Biochemist: Which surface of TsaE, the tRNA threonylcarbamoyladenosine biosynthesis protein from Bacteroidota, does this nanobody cover? Here are both chains, each numbered sequentially from its first residue.
Target, TsaE: MIYSLDQIDKVARKIIDDLEEHKVICVNGDMGAGKTTLIKKIGEFLGVSDAIHSPTFAIVNEYHCNDDTPMYHFDFYRITNILEAVNLGIEDYFYSNHLCFIEWSENITNLLPEKYLNINIKLTSESQREISFESYDRRK
Starting nanobody: QVQLQESGGGLVQAGGSLRLSCAVSGITSDIRLEYWYRQAPGKQRELVAIILVGDLLVYADSAKGRFTISRDNTKNTVYLQMDNLKPEDTAVYYCNALGPSGRYWGQGTQVTVSS

Modelled complex:
Amino acid sequence: MIYSLDQIDKVARKIIDDLEEHKVICVNGDMGAGKTTLIKKIGEFLGVSDAIHSPTFAIVNEYHCNDDTPMYHFDFYRITNILEAVNLGIEDYFYSNHLCFIEWSENITNLLPEKYLNINIKLTSESQREISFESYDRRK
Amino acid sequence: QVQLQESGGGLVQAGGSLRLSCAVSGITSDIRLEYWYRQAPGKQRELVAIILVGDLLVYADSAKGRFTISRDNTKNTVYLQMDNLKPEDTAVYYCNALGPSGRYWGQGTQVTVSS
């Protein structure tokens, strides 16, 4: 699916409808691909009232949806040693059964649960992105 | 429910070796991450070693080159081989496991290294 920033509301709604039972969602793409912008829009539709911004330095931010359930937003850009993530207890969030949106998940691949959703964003031009979805299940 | 039981601790002289075992029982197919922790008297519990997804082995700096974590899936047992032990390794050692059904702790086994 190809979109521009003026279509981001439609894309965010489609993602929410297509989450199904996935709770751990990796939002993948190069720097500047629009990962945080997309997560912000999804959070707005889930009723998050606080400003959503990348937790690059804090690693994780916690937000509350309309139904007062938590939503977690991770940015692992600065993680160079997986022990940093383990010492922060990151894996407990992934097994909490609450929504986790993860930027730069390739830096912590071995901490991800066996089942998660990949959302891939690729710049196709200055104003356009391509988005694709794939479920990952490494059981067995 | 998953249950963990450590064994193999004891008293050893500095430079010696011990092999800790963590017997895992219950529905073990849910376990994805496996850890060894230790806690010295008056100190906080600290990570020693992990088996991550994909059988990636990771060690704390204090353990690198001396300790080896391993798993025998036929026995549902996780091991910590500890070589060249030092008095500062004296602690209660705990195994821990995490999976979709929760986090599980063992009772711990005492390791005492005399000088």
């Amino acid at each position: 699916m190809i979109y521009s920033l003026d279509q981001i509301d439609k894309v965010a709604r489609k993602i929410i409808d297509d989450l199904e039972e996935h709770k751990v969602i990796c939002v993948n793409g190069d720097m500047g691909a629009g990962k945080t912008t997309l997560i912000k829009k999804i959070g707005e539709f889930l009723g998050v009232s606080d400003a959503i911004h990348s937790p690059t330095f804090a690693i994780v931010n916690e937000y509350h949806c309309n139904d007062d359930t938590p939503m977690y937003h991770f940015d692992f850009y600065r993680i160079t040693n997986i022990l940093e993530a383990v010492n922060l207890g990151i894996e407990d969030y992934f097994y909490s059964n609450h929504l986790c949106f993860i930027e730069w998940s390739e830096n912590i691949t071995n901490l991800l649960p066996e089942k998660y959703l990949n959302i891939n964003i690729k710049l196709t031009s200055e104003s356009q992105r391509e988005i694709s979805f794939e479920s990952y299940d490494r059981r067995k | 429910q998953v249950q963990l039981q450590e064994s193999g601790g004891g008293l050893v002289q500095a430079g010696g070796s011990l092999r800790l075992s963590c017997a895992v029982s219950g529905i073990t197919s849910d376990i994805r991450l496996e850890y060894w922790y230790r806690q010295a008297p008056g100190k906080q519990r600290e990570l020693v070693a992990i088996i991550l997804v994909g059988d990636l082995l990771v060690y704390a700096d204090s353990a690198k080159g001396r300790f080896t974590i391993s798993r025998d899936n036929t026995k549902n047992t996780v091991y910590l081989q500890m070589d060249n032990l030092k008095p500062e390794d004296t602690a209660v050692y705990y195994c821990n496991a995490l999976g979709p059904s929760g986090r599980y702790w063992g009772q711990g086994t005492q390791v005492t290294v005399s000088s």

Structural biologist: It covers a patch built mainly from helices, with loops at one edge. The target's I82, L83 and V86 are nonpolar, E91 and D92 are acidic, Y95 is aromatic, and N110 and L111 lie alongside. The loops add L112, E114 and R138. On the binder, R32, L33 and Y35 of CDR1 face E114 and E91, with R32 in a salt bridge to E114. In CDR2, L52, V53, L56 and V58 cover I82, L83 and N110. In CDR3, L98 and P100 meet Y95, and R103 forms salt bridges with E91 and D92. All of this, and every effect we discuss, comes from a structure prediction model, not an experiment, and real binding may differ.

Biochemist: This starting nanobody is our first template. L98 in CDR3 lies against the target's E91 and Y95. Is L98F harmful or helpful?

Structural biologist: Harmful, apparently: predicted binding is weaker, and the template stays. F98 keeps E91 and Y95 and adds D92, yet R32 loses its salt bridge with E114 and comes near the like-charged R138, while P100 loses Y95. The larger ring may gain its own contact at its neighbours' expense.

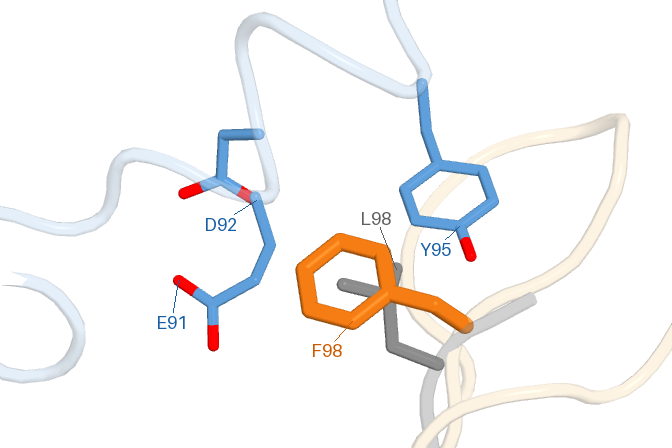
L98F, with the old side chain in gray, the new one in orange and the target's E91, D92 and Y95 in blue. Dashes in these pictures mark polar contacts in a single prediction; the discussion ignores those that don't recur across predictions.

Biochemist: Now L98F returns with two CDR mutations, L33V beside the target's E91 and G54L near N110. Is binding to the target enhanced by the L33V, G54L, L98F variant?

Structural biologist: No, diminished, according to the model, so the template is unchanged. V33 is left with only slight contact to E91 and N110, and L54 finds no lasting partner. F98 again reaches D92, but R32's salt bridge with E114 disappears, as do L56's contact with N110 and P100's with Y95. Valine's smaller side chain may fill the space at 33 less well, though the three changes can't be separated.

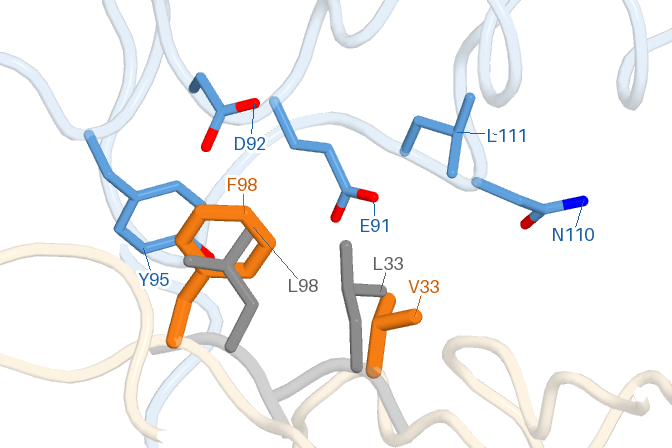
L98F and L33V beside the target's E91, D92, Y95, N110 and L111.

Biochemist: Starting again from the template, take L33K in CDR1, L52P in CDR2 and P100I in CDR3. L33 touches the target's E91, L52 touches I82 and N110, and P100 touches Y95. Would the trio tighten or loosen the grip on the target?

Structural biologist: Loosen it, by a wide margin in the prediction; the template stands. The model doesn't settle on a reliable placement, so no new contacts can be read. One possible factor is that proline can't supply the leucine side chain that covers I82 and N110, but the round doesn't say which mutation matters most.

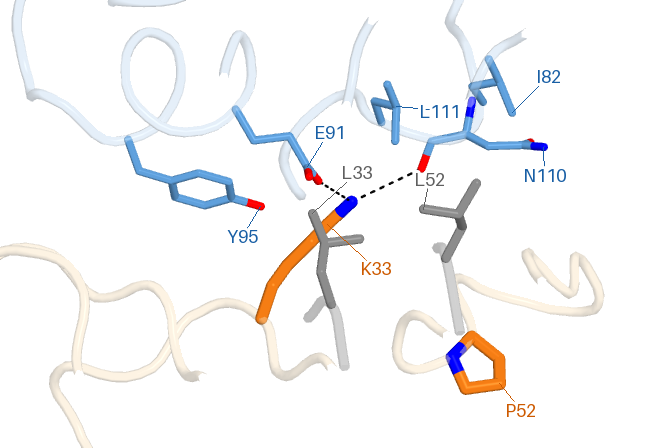
L33K and L52P near the target's I82, E91, Y95, N110 and L111.

Biochemist: G54 in CDR2 has only a faint contact with the target's N110. If the binder carried G54R, would its binding to the target get stronger?

Structural biologist: No, binding is expected to stay about the same, and the mutation isn't kept. R54 now lies against the target's R138. That adds contact, but two positive charges sit close together, so gain and cost may roughly cancel.

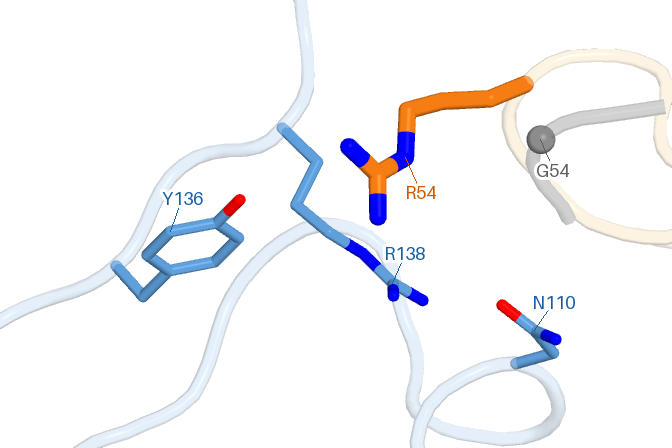
G54R near the target's N110, Y136 and R138.

Biochemist: Next, R32G and L52Y in the same template. R32 holds the target's E114 through a salt bridge, and L52 covers I82 and N110. Characterise their combined effect on binding to the target.

Structural biologist: Unfavourable: predicted binding suffers, and neither mutation is adopted. G32 keeps only faint contacts with Y95, E114 and R139, while Y52 leaves I82 and N110 for R138. The whole binder shifts: L57 gains N110, but L56 loses it and V53 loses R138. Glycine has no charge to offer E114, which is a likely part of the loss, though L52Y may contribute too.

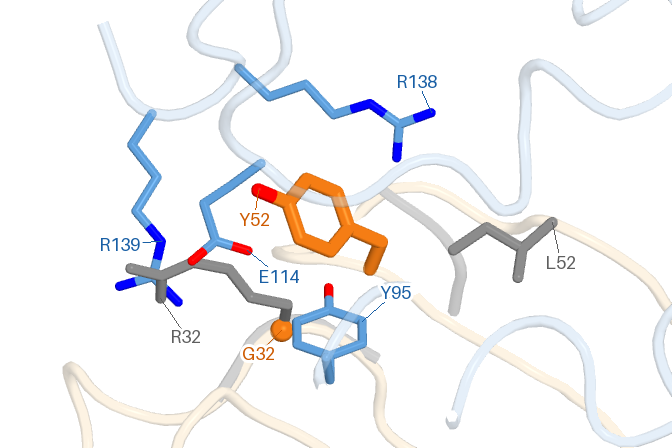
L52Y and R32G, with the old binder laid onto the new pose, near the target's Y95, E114, R138 and R139.

Biochemist: Consider I50R and V53T in CDR2 with G99N in CDR3. I50 lightly touches the target's V86, G99 lightly touches Y95, and V53 contacts N110 and R138, with H-bonds from its own backbone to N110. Does binding survive this trio intact?

Structural biologist: No, it weakens greatly in the prediction, and the template remains as it was. The modelled placement is too uncertain to trace contacts. Arginine would bring a charge towards nonpolar V86, which may hurt, but the three mutations can't be told apart.

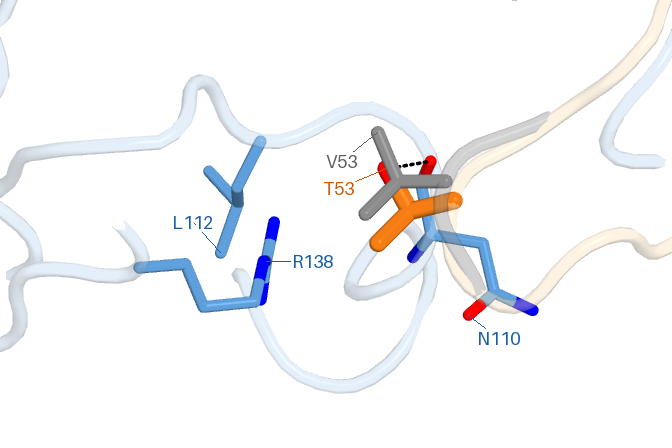
V53T near the target's N110, L112 and R138.

Biochemist: In CDR1, T28V changes a residue with no lasting target contact, and L33F changes the one resting on the target's E91. Is the pair harmful or helpful?

Structural biologist: Helpful, apparently: the model predicts better binding, and both mutations enter the template. F33 keeps E91 and adds Y95 and L111. R32 also H-bonds to the backbone of L112 and P113, while V53 loses R138. V28 still touches nothing, so the larger aromatic side chain at 33 is the likelier source of the gain, though the pair was not split.

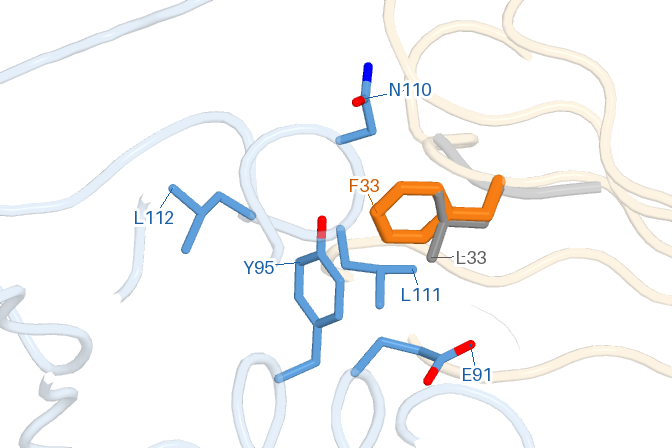
L33F near the target's E91, Y95, N110, L111 and L112.

Biochemist: With V28 and F33 now in the template, take F33D, V58T and L98M. F33 spans the target's E91, Y95 and L111, V58 covers I82 and L83, and L98 meets E91 and Y95. Is binding to the target enhanced by this variant?

Structural biologist: No, strongly diminished, the model suggests, so the template holds. D33 sits near E91, where two negative charges should repel, and the phenylalanine contacts with Y95 and L111 are gone. T58 keeps L83 but not I82, whereas M98 keeps both partners. R32 also loses contact with Y95 and E114. The charge clash is a plausible contributor, not a proven sole cause.

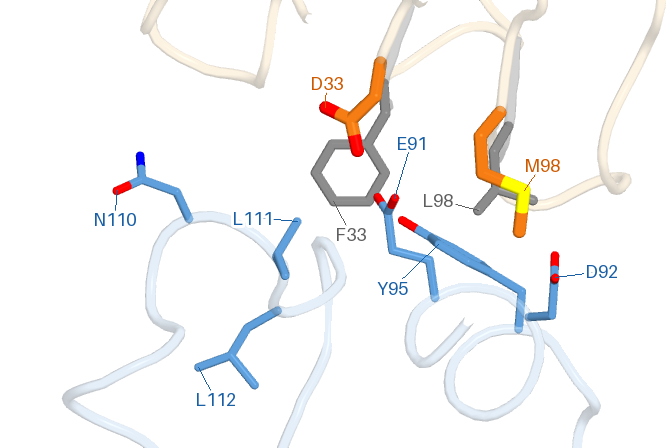
L98M and F33D near the target's E91, D92, Y95, N110, L111 and L112.

Biochemist: V58 in CDR2 is back in place, against the target's I82 and L83. Would V58A alone tighten or loosen the grip on the target?

Structural biologist: Tighten it, by prediction, and A58 joins the template. The contacts don't explain why: the smaller alanine keeps L83 and gives up I82, and no new contact appears to compensate.

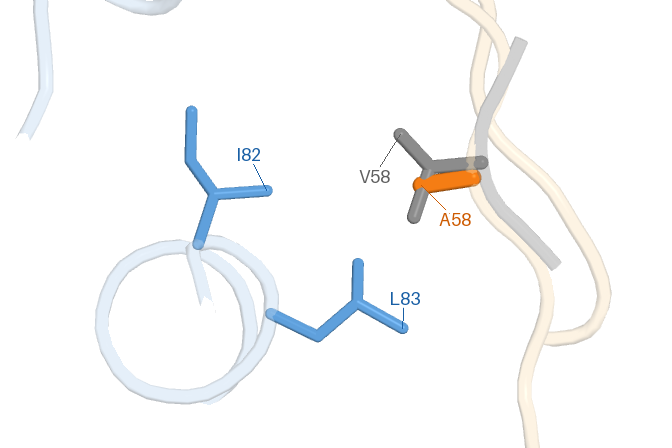
V58A near the target's I82 and L83.

Biochemist: To that template, add L56K and Y59H in CDR2 and P100L in CDR3. L56 lies on the target's N110, Y59 only grazes L83, and P100 now touches both Y95 and E114. If the binder carried all three, would its binding to the target get stronger?

Structural biologist: Yes, it is expected to get stronger, and all three are carried forward. K56 keeps N110, H59 still only grazes L83, and L100 keeps Y95 but not E114. R32 exchanges its H-bonds to the backbone of L112 and P113 for a salt bridge with E114, and Y35 and L47 both gain V86. The opposite-charge pairing at E114 may help, but no single mutation can take the credit.

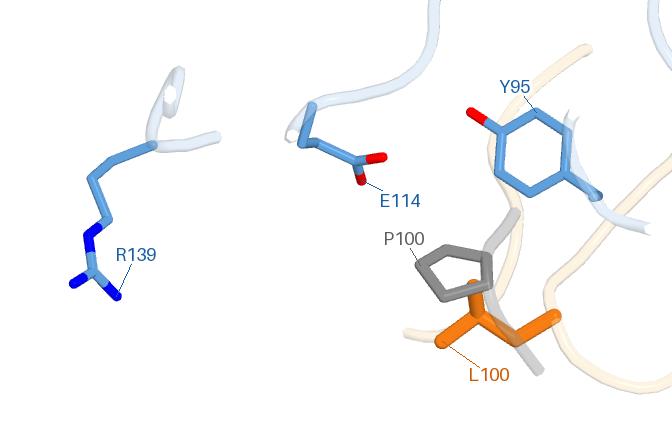
P100L near the target's Y95, E114 and R139.

Biochemist: CDR1 again: R32W and F33I in the current template. R32 contacts the target's Y95 and pairs with E114, while F33 touches E91, Y95 and L111. Characterise the effect on binding to the target.

Structural biologist: Unfavourable: predicted binding suffers badly, and the template keeps R32 and F33. W32 still touches Y95 and E114 and H-bonds to E114, but it can't form the salt bridge. I33 retains only E91. Y35 and L47 lose V86, and L47 loses L83 as well; L98 gains Y95. Losing the positive charge and the aromatic ring together probably matters, in unknown proportion.

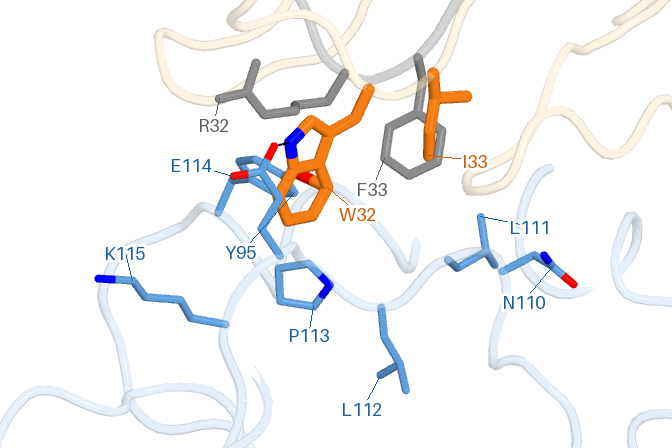
R32W and F33I near the target's Y95, N110, L111, L112, P113, E114 and K115.

Biochemist: Now L52V in CDR2 with R103P in CDR3. L52 covers the target's I82, N110 and L111, and R103 pairs with E91 and D92. Does binding survive the two mutations intact?

Structural biologist: No, it is predicted to weaken severely, and the template is untouched. The model gives no dependable placement, so the new contacts are unknown. Proline carries no charge to pair with E91 and D92, a reasonable suspect, but the shorter valine may also cost something.

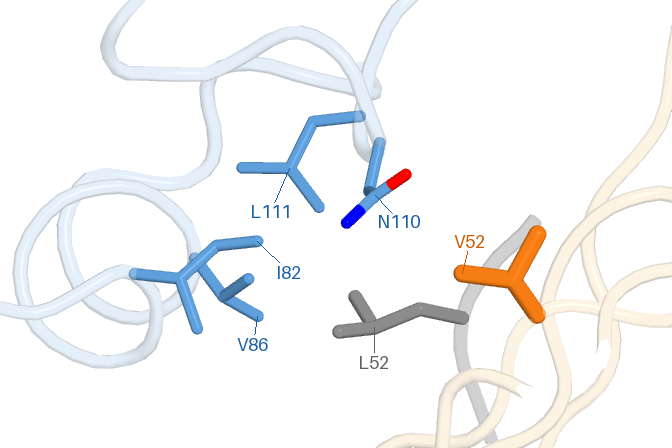
L52V near the target's I82, V86, N110 and L111.

Biochemist: Y35 in CDR1 lies against the target's V86 and E91 and H-bonds to E91. Is Y35G harmful or helpful?

Structural biologist: Harmful, apparently: the model expects weaker binding, and Y35 stays. G35 makes no lasting target contact, I50 loses V86 and L52 loses L111. As the only mutation here, it points to the tyrosine itself: glycine has neither the ring nor the hydroxyl.

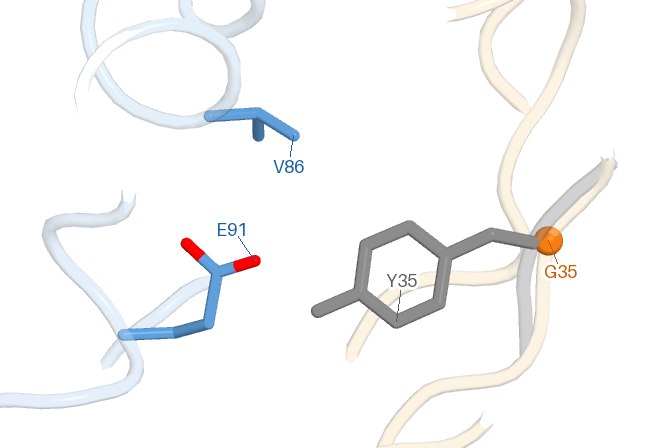
Y35G near the target's V86 and E91.

Biochemist: D30E and E34P in CDR1 and G54N in CDR2 all alter residues without a lasting target contact. Is binding to the target enhanced by this variant?

Structural biologist: No, essentially unaltered in the prediction, and the three are not adopted. E30 and P34 still touch nothing, and N54 only grazes R138. L98 gains Y95, while one of the H-bonds from V53's backbone to N110 is lost. Little changes at the interface, which fits the flat result.

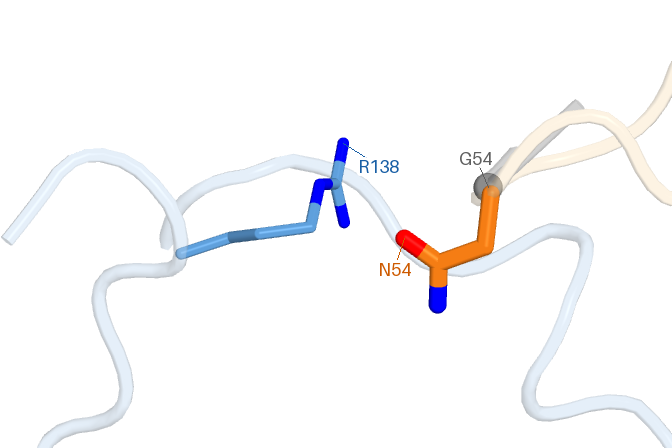
G54N near the target's R138.

Biochemist: Last trio: V53L and A58I in CDR2, with L98P in CDR3. V53 meets the target's N110 and R138, A58 meets L83, and L98 meets E91 and D92. Would it tighten or loosen the grip on the target?

Structural biologist: Loosen it, heavily, by prediction, so the template stands. With no trustworthy placement, the contacts can't be compared. Two side chains grow and one becomes proline, and crowding is possible, but the round can't assign blame.

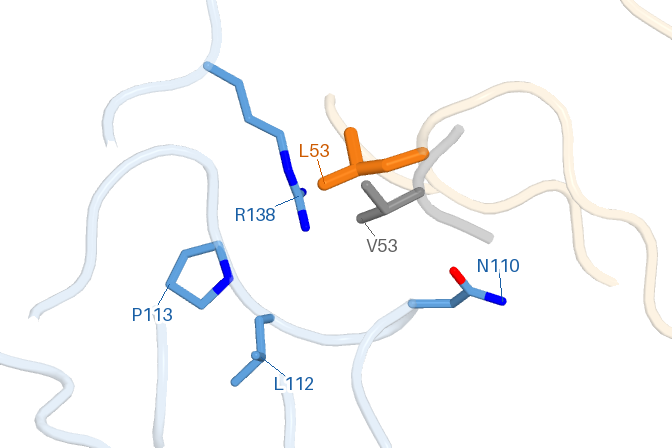
V53L near the target's N110, L112, P113 and R138.

Biochemist: So which design finishes best, and what does it carry?

Structural biologist: The template after L56K, Y59H and P100L. With T28V, L33F and V58A, that makes six changes, and its predicted binding is far better than the starting design's.
Final nanobody: QVQLQESGGGLVQAGGSLRLSCAVSGIVSDIRFEYWYRQAPGKQRELVAIILVGDKLAHADSAKGRFTISRDNTKNTVYLQMDNLKPEDTAVYYCNALGLSGRYWGQGTQVTVSS

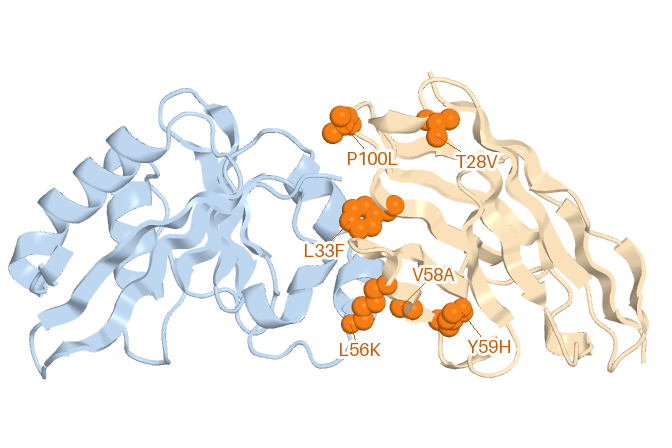
The whole final complex, with the target in pale blue, the binder in pale orange and the side chains that differ from the start as orange spheres.

Biochemist: What, then, does this target want from a binder?

Structural biologist: The predictions favor positive charge facing its acidic residues: R32 for E114, and R103 for E91 and D92. Replacements at both positions did worse, though always alongside other mutations. Position 33 favors a large aromatic: phenylalanine reaches E91, Y95 and L111, while valine, lysine, aspartate and isoleucine all appeared in losing combinations. Avoid a negative charge there, beside E91. Keep Y35, whose loss alone is predicted to hurt.

In CDR2, keep L52 over I82, N110 and L111, and V53 beside N110; every variant containing a substitution at either did worse, but none isolates it. Position 58 favors small alanine over L83, for reasons the contacts leave open. K56 and L100 are compatible with N110 and Y95, but their separate value is unknown. In CDR3, keep L98: phenylalanine alone is predicted to weaken binding. Position 54 offers little, since arginine alone changed almost nothing. Above all, a new contact is no guarantee of a gain if it disturbs the salt bridges nearby.